The antibody Fv covered a mostly helical surface on a translation initiation factor from Planctomycetota, where charged and polar side chains lay among methionines and cysteines, bordered by short stretches of loop.

Target sequence: MSRLFAGTEWDQPPQCERCGLFEEECKCPPSTEKAAAKPLASPSSQTARVAVEKRKRGKLMTVVRGLSAAENDLPALLTQLKNCCGAGGTVKEEQIEIQGDHLERIRQMLADMGYRLK

Starting design: VH: EVQLVQSGAEVKKPGESLKISCKGSGYIFTKDFLGWVRQMPGKGLEWMGDIVPSDGSPTYSEKFKVQVTISADKSISTAYLQWSSLKASDTAMYYCARLYHNFEILSSNGLDYWGQGTLVTVSS VL: DIVMTQTPLSLSVTPGQPASISCRSSQSLLLGNGNINLHWYLQKPGQSPQLLIYKVSNRASGVPDRFSGSGSGTDFTLKISRVEAEDVGVYYCSQYYMFIGTFGQGTKVEIK

This is the structural model for those sequences.
């Protein structure tokens, strides 16, 4: 969480929540116990694949693949994509599924976050 | 040669419904976002929301989310802005505008083509 | 929503002189890919708005080179190196951070 505390003792570099060391000195392994909004790995090191798939009764789904749960907070990313698209969705087997055809919007949103796209 | 042509001016009473239109030509209608912008008399521009016409699902400003419906009919390259019950405070000029995409680099470059505007007047 | 604050709100300029308009956002507009979706529009009297500058500093097609944009983070500037009669109108900055847009209040530019 990025917060600014004006006129506070927080005029120091960021510190790791678990070990208390400054982030540049922290050696904690990536944590899965706290669902942080930030991804575990930089988006720029990852490639997302986005496709539209037809489901039962001709319903369309936009599916995001290529982003592992080990490197990404998929529930948080799902929430961002759902809010942007005004649509429902779910995480299923390390894939994000958003109801409807949102190919261009989702590709652009992932690009804006820094992900590479295929 | 991109063109966005809007439906004509409307004079309405409070409580009436209204649907205004924006027809796009000269580009691939389903590939760019199409936005709606309100300008109240003598006031500045307000972003209302936008839509990617291929799927018909819009994004709204929080202010406008419950006040209007944005939709599109891709078969006739037309987007719509709709009220179920107009208020006097809905009196304004409404513009549609294209939000340009560059598909190869996934870059959006602002609202580059604008319709001529639709004046909506709501008075008792 | 991100608040965009323009200063000044009104500007009267002698022809041929420079003009400068400031736009300040309530939070950083920097995206994870390094882009900043900060744009400038001009609405001439009686006309629809037109795009002048996109993504901070890029001139839209057909925009004269006397218009330039700059800035970073939360502070952005539109400059007109030599104001001409055709530049009269209301200038708006806008942002489109993560698909939610807002406009500044507008800056009315007049010729004296």
């Amino acid at each position: 969480m990025s917060r600014l505390f004006a006129g506070t003792e927080w005029d120091q570099p960021p510190q790791c929540e678990r070990c208390g060391l400054f982030e540049e000195e922290c050696k904690c392994p990536p944590s899965t116990e706290k669902a942080a909004a930030k991804p575990l790995a930089s988006p720029s090191s990852q490639t997302a694949r986005v496709a539209v798939e037809k489901r039962k009764r001709g319903k369309l789904m936009t599916v995001v693949r290529g982003l592992s749960a080990a490197e990404n907070d998929l529930p948080a990313l799902l929430t961002q994509l759902k809010n942007c698209c005004g649509a429902g969705g779910t995480v299923k087997e390390e894939q994000i599924e958003i109801q409807g055809d949102h190919l261009e919007r989702i590709r652009q949103m992932l690009a804006d976050m820094g992900y590479r796209l295929k | 040669e991109v063109q966005l042509v809007q439906s004509g001016a409307e004079v309405k009473k409070p409580g009436e419904s209204l649907k205004i239109s924006c027809k796009g030509s000269g580009y691939i209608f389903t590939k760019d976002f199409l936005g709606w912008v309100r300008q109240m008399p003598g006031k500045g521009l307000e972003w209302m929301g936008d839509i990617v016409p291929s799927d018909g699902s819009p994004t709204y400003s929080e202010k406008f989310k419950v006040q209007v419906t944005i939709s599109a009919d891709k078969s006739i390259s037309t987007a719509y802005l709709q009220w179920s019950s107009l208020k006097a405070s809905d009196t304004a000029m409404y513009y549609c505008a294209r939000l340009y995409h560059n598909f190869e680099i996934l870059s959006s470059n602002g609202l580059d083509y604008w319709g001529q505007g639709t004046l909506v007047t709501v008075s008792s | 929503d991100i608040v965009m604050t323009q200063t000044p709100l009104s500007l009267s300029v002698t022809p041929g002189q420079p003009a400068s308009i400031s736009c300040r956002s309530s939070q950083s507009l920097l995206l994870g890919n390094g882009n900043i979706n900060l744009h400038w529009y001009l609405q001439k009297p009686g006309q629809s708005p037109q795009l002048l500058i996109y993504k901070v500093s890029n001139r839209a097609s057909g925009v004269p080179d006397r218009f330039s944009g700059s800035g970073s983070g939360t502070d952005f500037t539109l400059k007109i190196s030599r104001v001409e009669a055709e530049d009269v109108g209301v200038y708006y900055c806008s942002q489109y951070y993560m698909f939610i847009g807002t406009f500044g209040q507008g800056t009315k530019v007049e010729i004296k």

At one end of this surface, VH CDR-H2 met target D101, H102 and R105. VH CDR-H3 and VL CDR-L3 converged on target Q108, and VL CDR-L1 covered the end of the helix at target A111 and D112. Numbering is sequential along each chain, and residues without a VH or VL label belong to the target. All structures and binding effects described here were computed, and only experiments could confirm them.

## Variant 1: VL N33S

The change VL N33S, in CDR-L1, gave a poorer predicted binder than the start. The asparagine had rested against target A111 and D112, hydrogen bonding to the A111 backbone through its side chain and to the D112 backbone through its main chain. Serine may be too short to replace that amide, although the variant could not be placed reliably enough to tell.

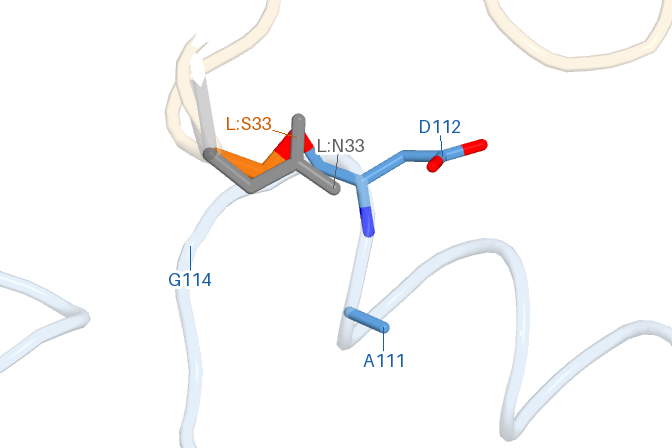
VL N33S beside target A111, D112 and G114, with the old side chain in gray, the new one in orange and target residues in blue. In every panel, a dashed line is a polar contact in that particular model; the text goes by what most predictions agree on, which may be fewer bonds.

## Variant 2: VL L31N

With VL L31N, in the same loop, the Fv was also a poorer predicted binder, and the start remained the working design. Leucine had lain against target D112. A polar amide may cover that surface less well, but the modelled pose was too uncertain to show new contacts.

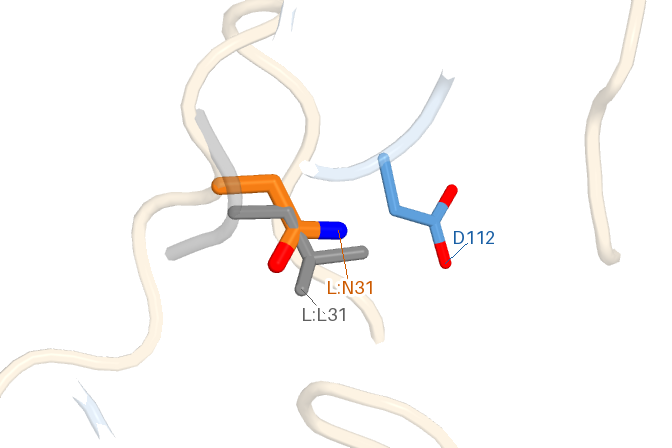
VL L31N beside target D112.

## Variant 3: VH P58T

VH P58T, in CDR-H2, produced a better predicted binder, which became the working design. Proline had made no consistent target contact, and threonine only grazed C84, C85 and R105. Its neighbours gained packing, however: VH S57 against H102 and VH T59 against C84. Removing the proline ring probably allowed the loop to settle closer to the target.

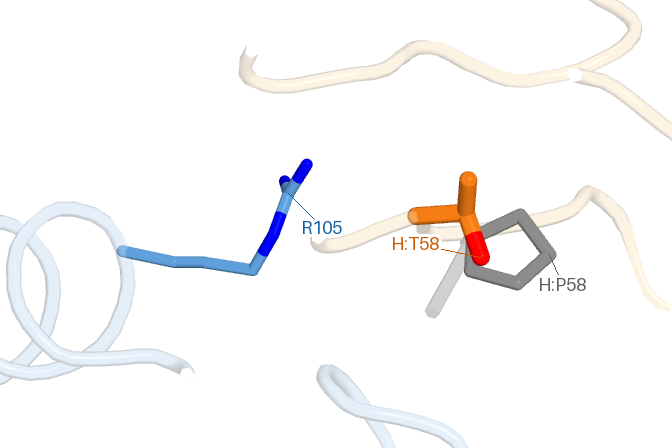
VH P58T with target R105.

## Variant 4: VH L106P

The CDR-H3 change VH L106P made neither a better nor a poorer predicted binder and was not kept. Proline retained the packing on target A111 and L117 and added R107 and Q108, but lost the main-chain hydrogen bond to Q108. Elsewhere, contacts formed with E104 and R107 while VH T59 stopped packing against C84. These gains and losses may have cancelled.

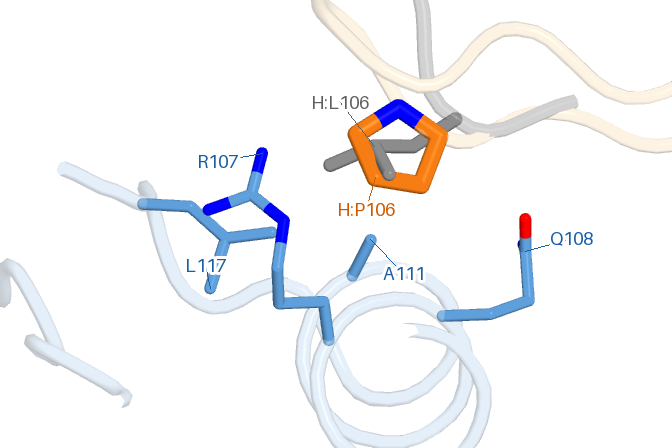
VH L106P among target R107, Q108, A111 and L117.

## Variant 5: VH I51D and VH S107N

Combining VH I51D in CDR-H2 with VH S107N in CDR-H3 gave a poorer predicted binder. The direct contacts did not explain this: VH 51 still brushed R105, and VH 107 kept its main-chain bond to Q108. VH L106 gained packing on R107, while VH T59 lost it on C84. Replacing a hydrophobic residue with a charge may have unsettled CDR-H2, but neither change was tested alone.

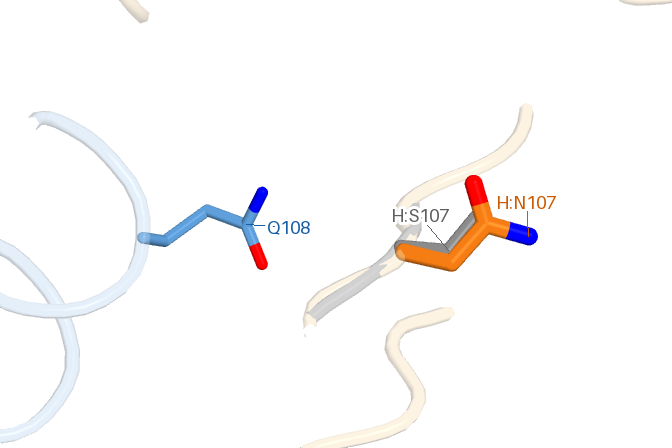
VH S107N beside target Q108.

## Variant 6: VH T58F

The variant carrying VH T58F was a poorer predicted binder, so threonine stayed. Phenylalanine reached target G86, but VH S57 lost its main-chain bond to R105, VH T59 its packing on C84, and VL N33 its main-chain bond to D112. The bulky ring appeared to gain its contact at the expense of the surrounding fit.

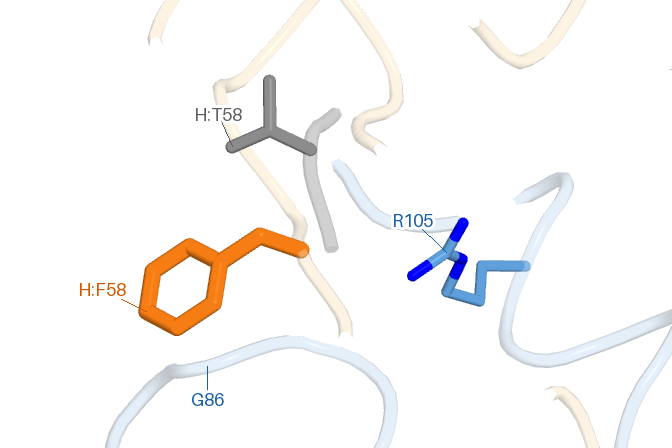
VH T58F with target G86 and R105.

## Variant 7: VL F99M

VL F99M, in CDR-L3, yielded a far better predicted binder and was carried forward. Like phenylalanine, methionine lay against target C84, Q108 and M109, and it also reached R105. That arginine gained a main-chain hydrogen bond from VH D50 and packing from VH T59, although VL N33 lost its D112 contacts. A flexible hydrophobic chain probably fitted this sulfur-rich patch more closely than a rigid ring.

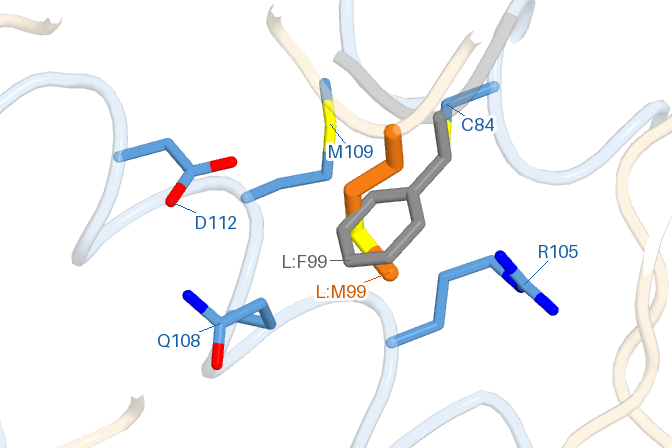
VL F99M among target C84, R105, Q108, M109 and D112.

## Variant 8: VH S108L

After the CDR-H3 change VH S108L, the Fv was a comparable predicted binder, and the working design kept serine. Leucine rested on target Q108, which serine had only skimmed. VL N33 regained its D112 contacts and VH D55 bonded to the E104 backbone, while VH F103 lost its packing on E104. The added contacts brought no evident net benefit.

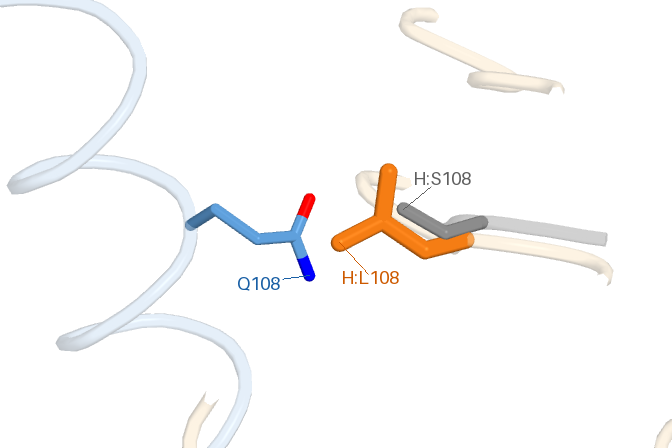
VH S108L beside target Q108.

## Variant 9: VH S54N and VL N33I

Together, VH S54N in CDR-H2 and VL N33I made a far poorer predicted binder. VH 54 stayed in marginal contact with E104. Isoleucine, which has no side-chain hydrogen-bonding group, left A111 and lay loosely near S42, S44 and M113. Despite some new packing elsewhere, the main-chain bonds from VL G32 to D112 and VH D50 to R105 disappeared. The VL change seemed the likelier cause, though it was not isolated.

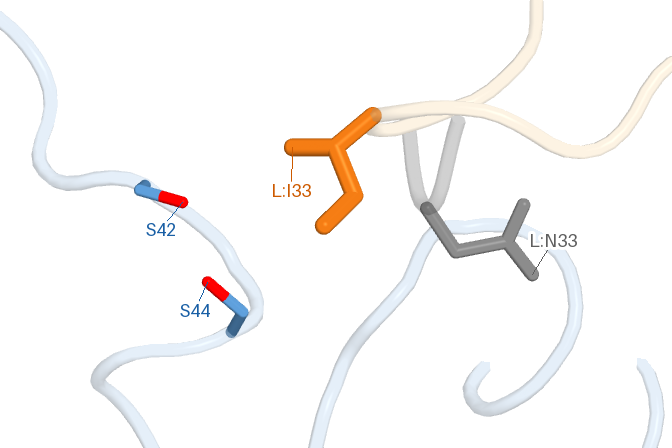
VL N33I with target S42 and S44, the old binder laid onto the new pose.

## Variant 10: VH S57T and VH L106V

Pairing VH S57T in CDR-H2 with VH L106V in CDR-H3 resulted in a far poorer predicted binder. Valine preserved the contacts of leucine and added packing on Q108. Threonine gained packing on C85 and R105 but lost serine's side-chain hydrogen bond to R105, and VH T59 no longer packed against that arginine. The added methyl may have disturbed this polar network, although a cost from valine could not be excluded.

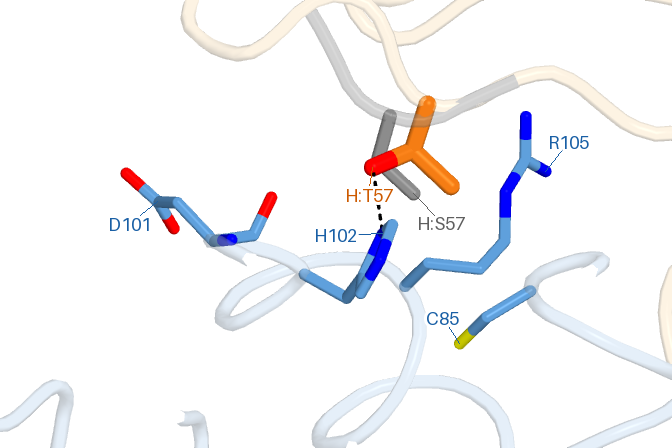
VH S57T with target C85, D101, H102 and R105.

## Variant 11: VH D50L and VH T58D

With VH D50L and VH T58D, both in CDR-H2, the variant was a far poorer predicted binder. Leucine gave up the salt bridge and main-chain bond to R105 and found no lasting contact. The new aspartate bonded to R105 only through its backbone, and VH S57 lost its hydrogen bond to H102. An acid at VH 58 apparently could not stand in for the one at VH 50.

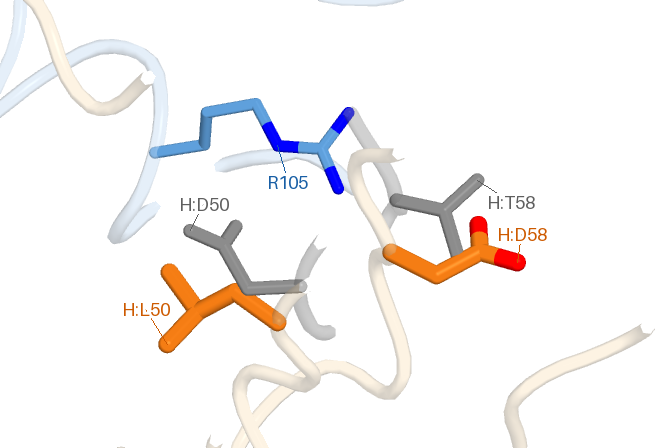
VH D50L and VH T58D around target R105.

## Variant 12: VH T58Q and VL G32Q

VH T58Q, combined with VL G32Q in CDR-L1, gave a poorer predicted binder. The contacts offered little explanation. VH Q58 made the same glancing contacts as threonine, while VL Q32 kept the backbone bond to D112 and added packing on M113. Either loop may have accommodated the longer side chain less comfortably.

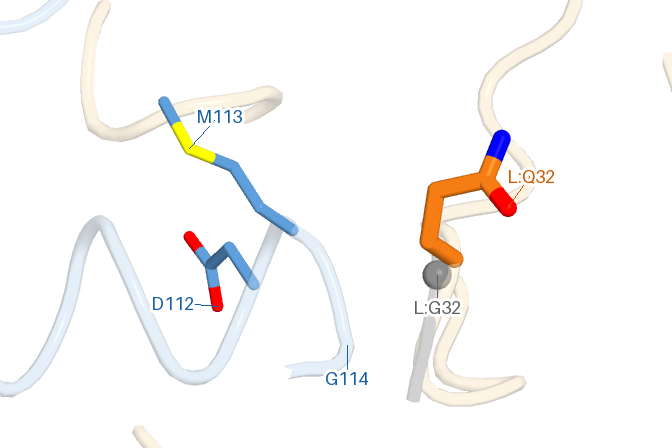
VL G32Q beside target D112, M113 and G114.

## Variant 13: VH D55S and VH F103P

Introducing VH D55S in CDR-H2 and VH F103P in CDR-H3 made a better predicted binder, and both entered the working design. The aspartate had placed its negative charge close to target D101 while bonding to the L103 backbone. Serine kept the packing on D101 and bonded to the D101 backbone instead. Proline only grazed E104 and R107, whereas phenylalanine had rested on E104, and VH H101 lost a hydrogen bond to Q108. Relief of charge repulsion was a plausible reason for the gain, but proline may also have helped by stiffening its loop.

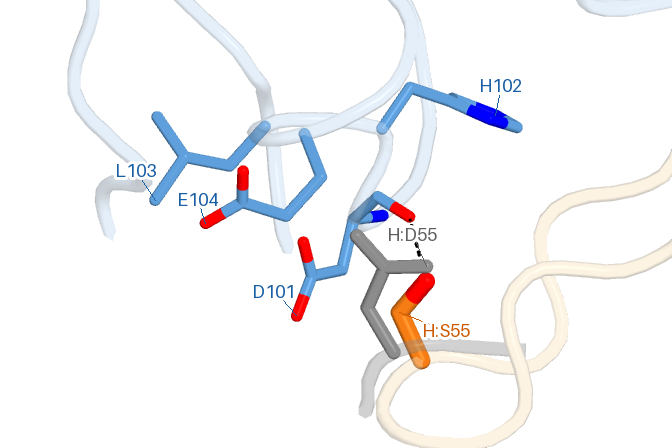
VH D55S with target D101, H102, L103 and E104.

## Variant 14: VH S57T and VH S107T

The variant with VH S57T and VH S107T was a poorer predicted binder. VH 107 remained at the fringe of Q108. VH T57 kept a hydrogen bond to H102 and added one to the D101 backbone, but exchanged its R105 hydrogen bonds for packing, while VH T59 lost packing on C84. As in variant 10, this suggested that serine served R105 better, without isolating the effect.

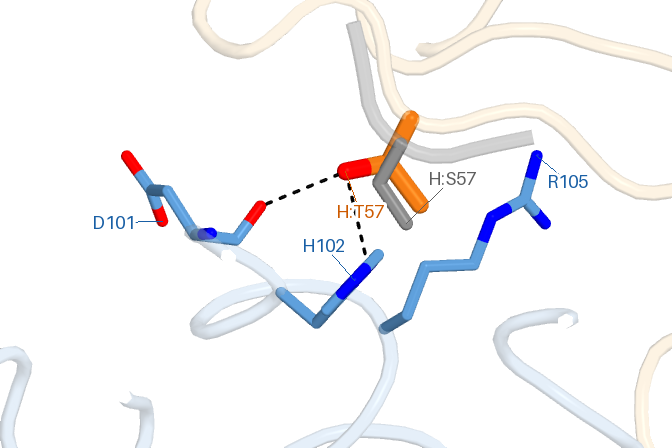
VH S57T beside target D101, H102 and R105.

## Variant 15: VH T59W and VL N33Y

The aromatic changes VH T59W and VL N33Y produced a far poorer predicted binder. Tryptophan still lay against R105 but lost threonine's hydrogen bonds to R105 and the C84 backbone. Tyrosine left A111 for S42 and P43, with a main-chain bond to M113. The pose shifted, and VH D50 and VH S57 lost hydrogen bonds to R105. One or both rings were probably too large for the original fit.

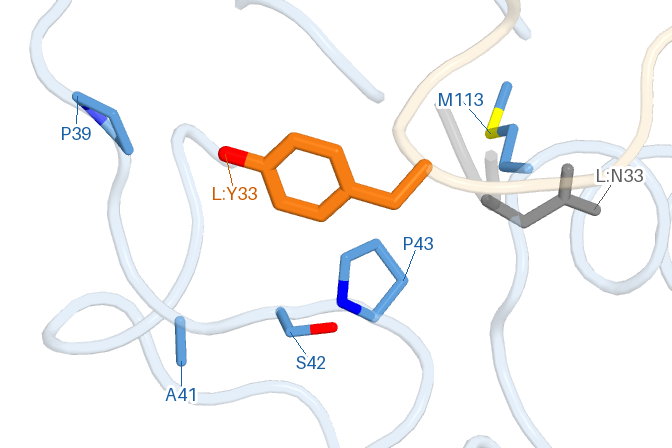
VL N33Y with target P39, A41, S42, P43 and M113, the old binder laid onto the new pose.

## Variant 16: VH S107Y

VH S107Y left the Fv a similar predicted binder and was not adopted. Serine had scarcely reached Q108, and tyrosine bonded to it through the main chain. Bonds from VH H101 to Q108 and VL N33 to D112 also returned. The ring itself found no packing partner on the target, which may explain why its size mattered little.

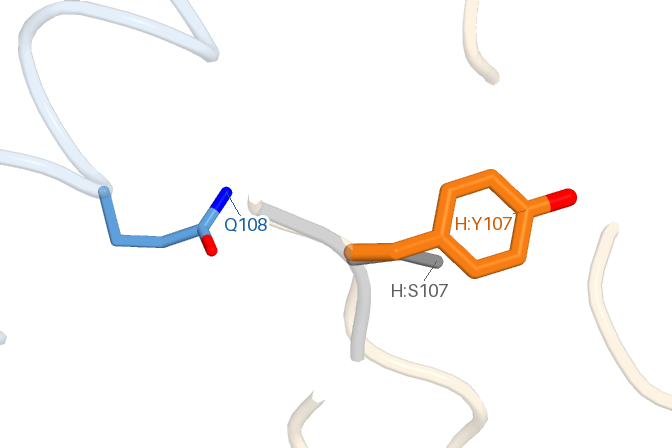
VH S107Y beside target Q108.

## The resulting design

The best design of the series was variant 13, which carried VH D55S, VH P58T, VH F103P and VL F99M. It was a far better predicted binder than the start, and its interface was modelled with confidence.

Final design: VH: EVQLVQSGAEVKKPGESLKISCKGSGYIFTKDFLGWVRQMPGKGLEWMGDIVPSSGSTTYSEKFKVQVTISADKSISTAYLQWSSLKASDTAMYYCARLYHNPEILSSNGLDYWGQGTLVTVSS VL: DIVMTQTPLSLSVTPGQPASISCRSSQSLLLGNGNINLHWYLQKPGQSPQLLIYKVSNRASGVPDRFSGSGSGTDFTLKISRVEAEDVGVYYCSQYYMMIGTFGQGTKVEIK

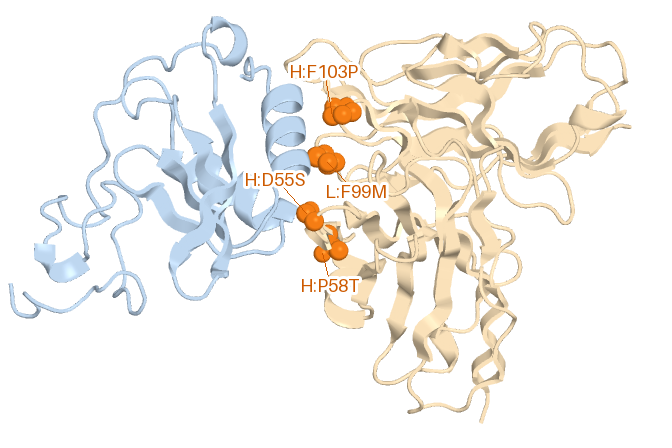
The whole final complex, with the target in pale blue, the binder in pale orange and side chains that differ from the start as orange spheres.

## What the predictions favored

The predictions favored a compact polar network around target R105: an aspartate at VH 50 for the salt bridge, with serine at VH 57 and threonine at VH 59 for hydrogen bonds. At VH 58, threonine did better than proline or phenylalanine, apparently by positioning its neighbours. Near target D101, a small neutral residue at VH 55 was favored, though only tested alongside proline at VH 103.

Hydrophobic side chains covered the middle of the site. Methionine at VL 99 was strongly preferred to phenylalanine against C84 and M109, with VL M98 beside it on M109 and M113. Either leucine or proline at VH 106 served A111 and L117. At the end of the helix, the favored CDR-L1 kept VL L31 against D112, with VL G32 and VL N33 bonding to the target backbone.

Extra bulk at VH 107 or VH 108 offered no predicted advantage. The changes to avoid, some judged only in pairs, were removing the charge or hydrogen bonds around R105, placing large rings at VH 58 or VH 59, and replacing VL L31 or VL N33 with the residues tried here.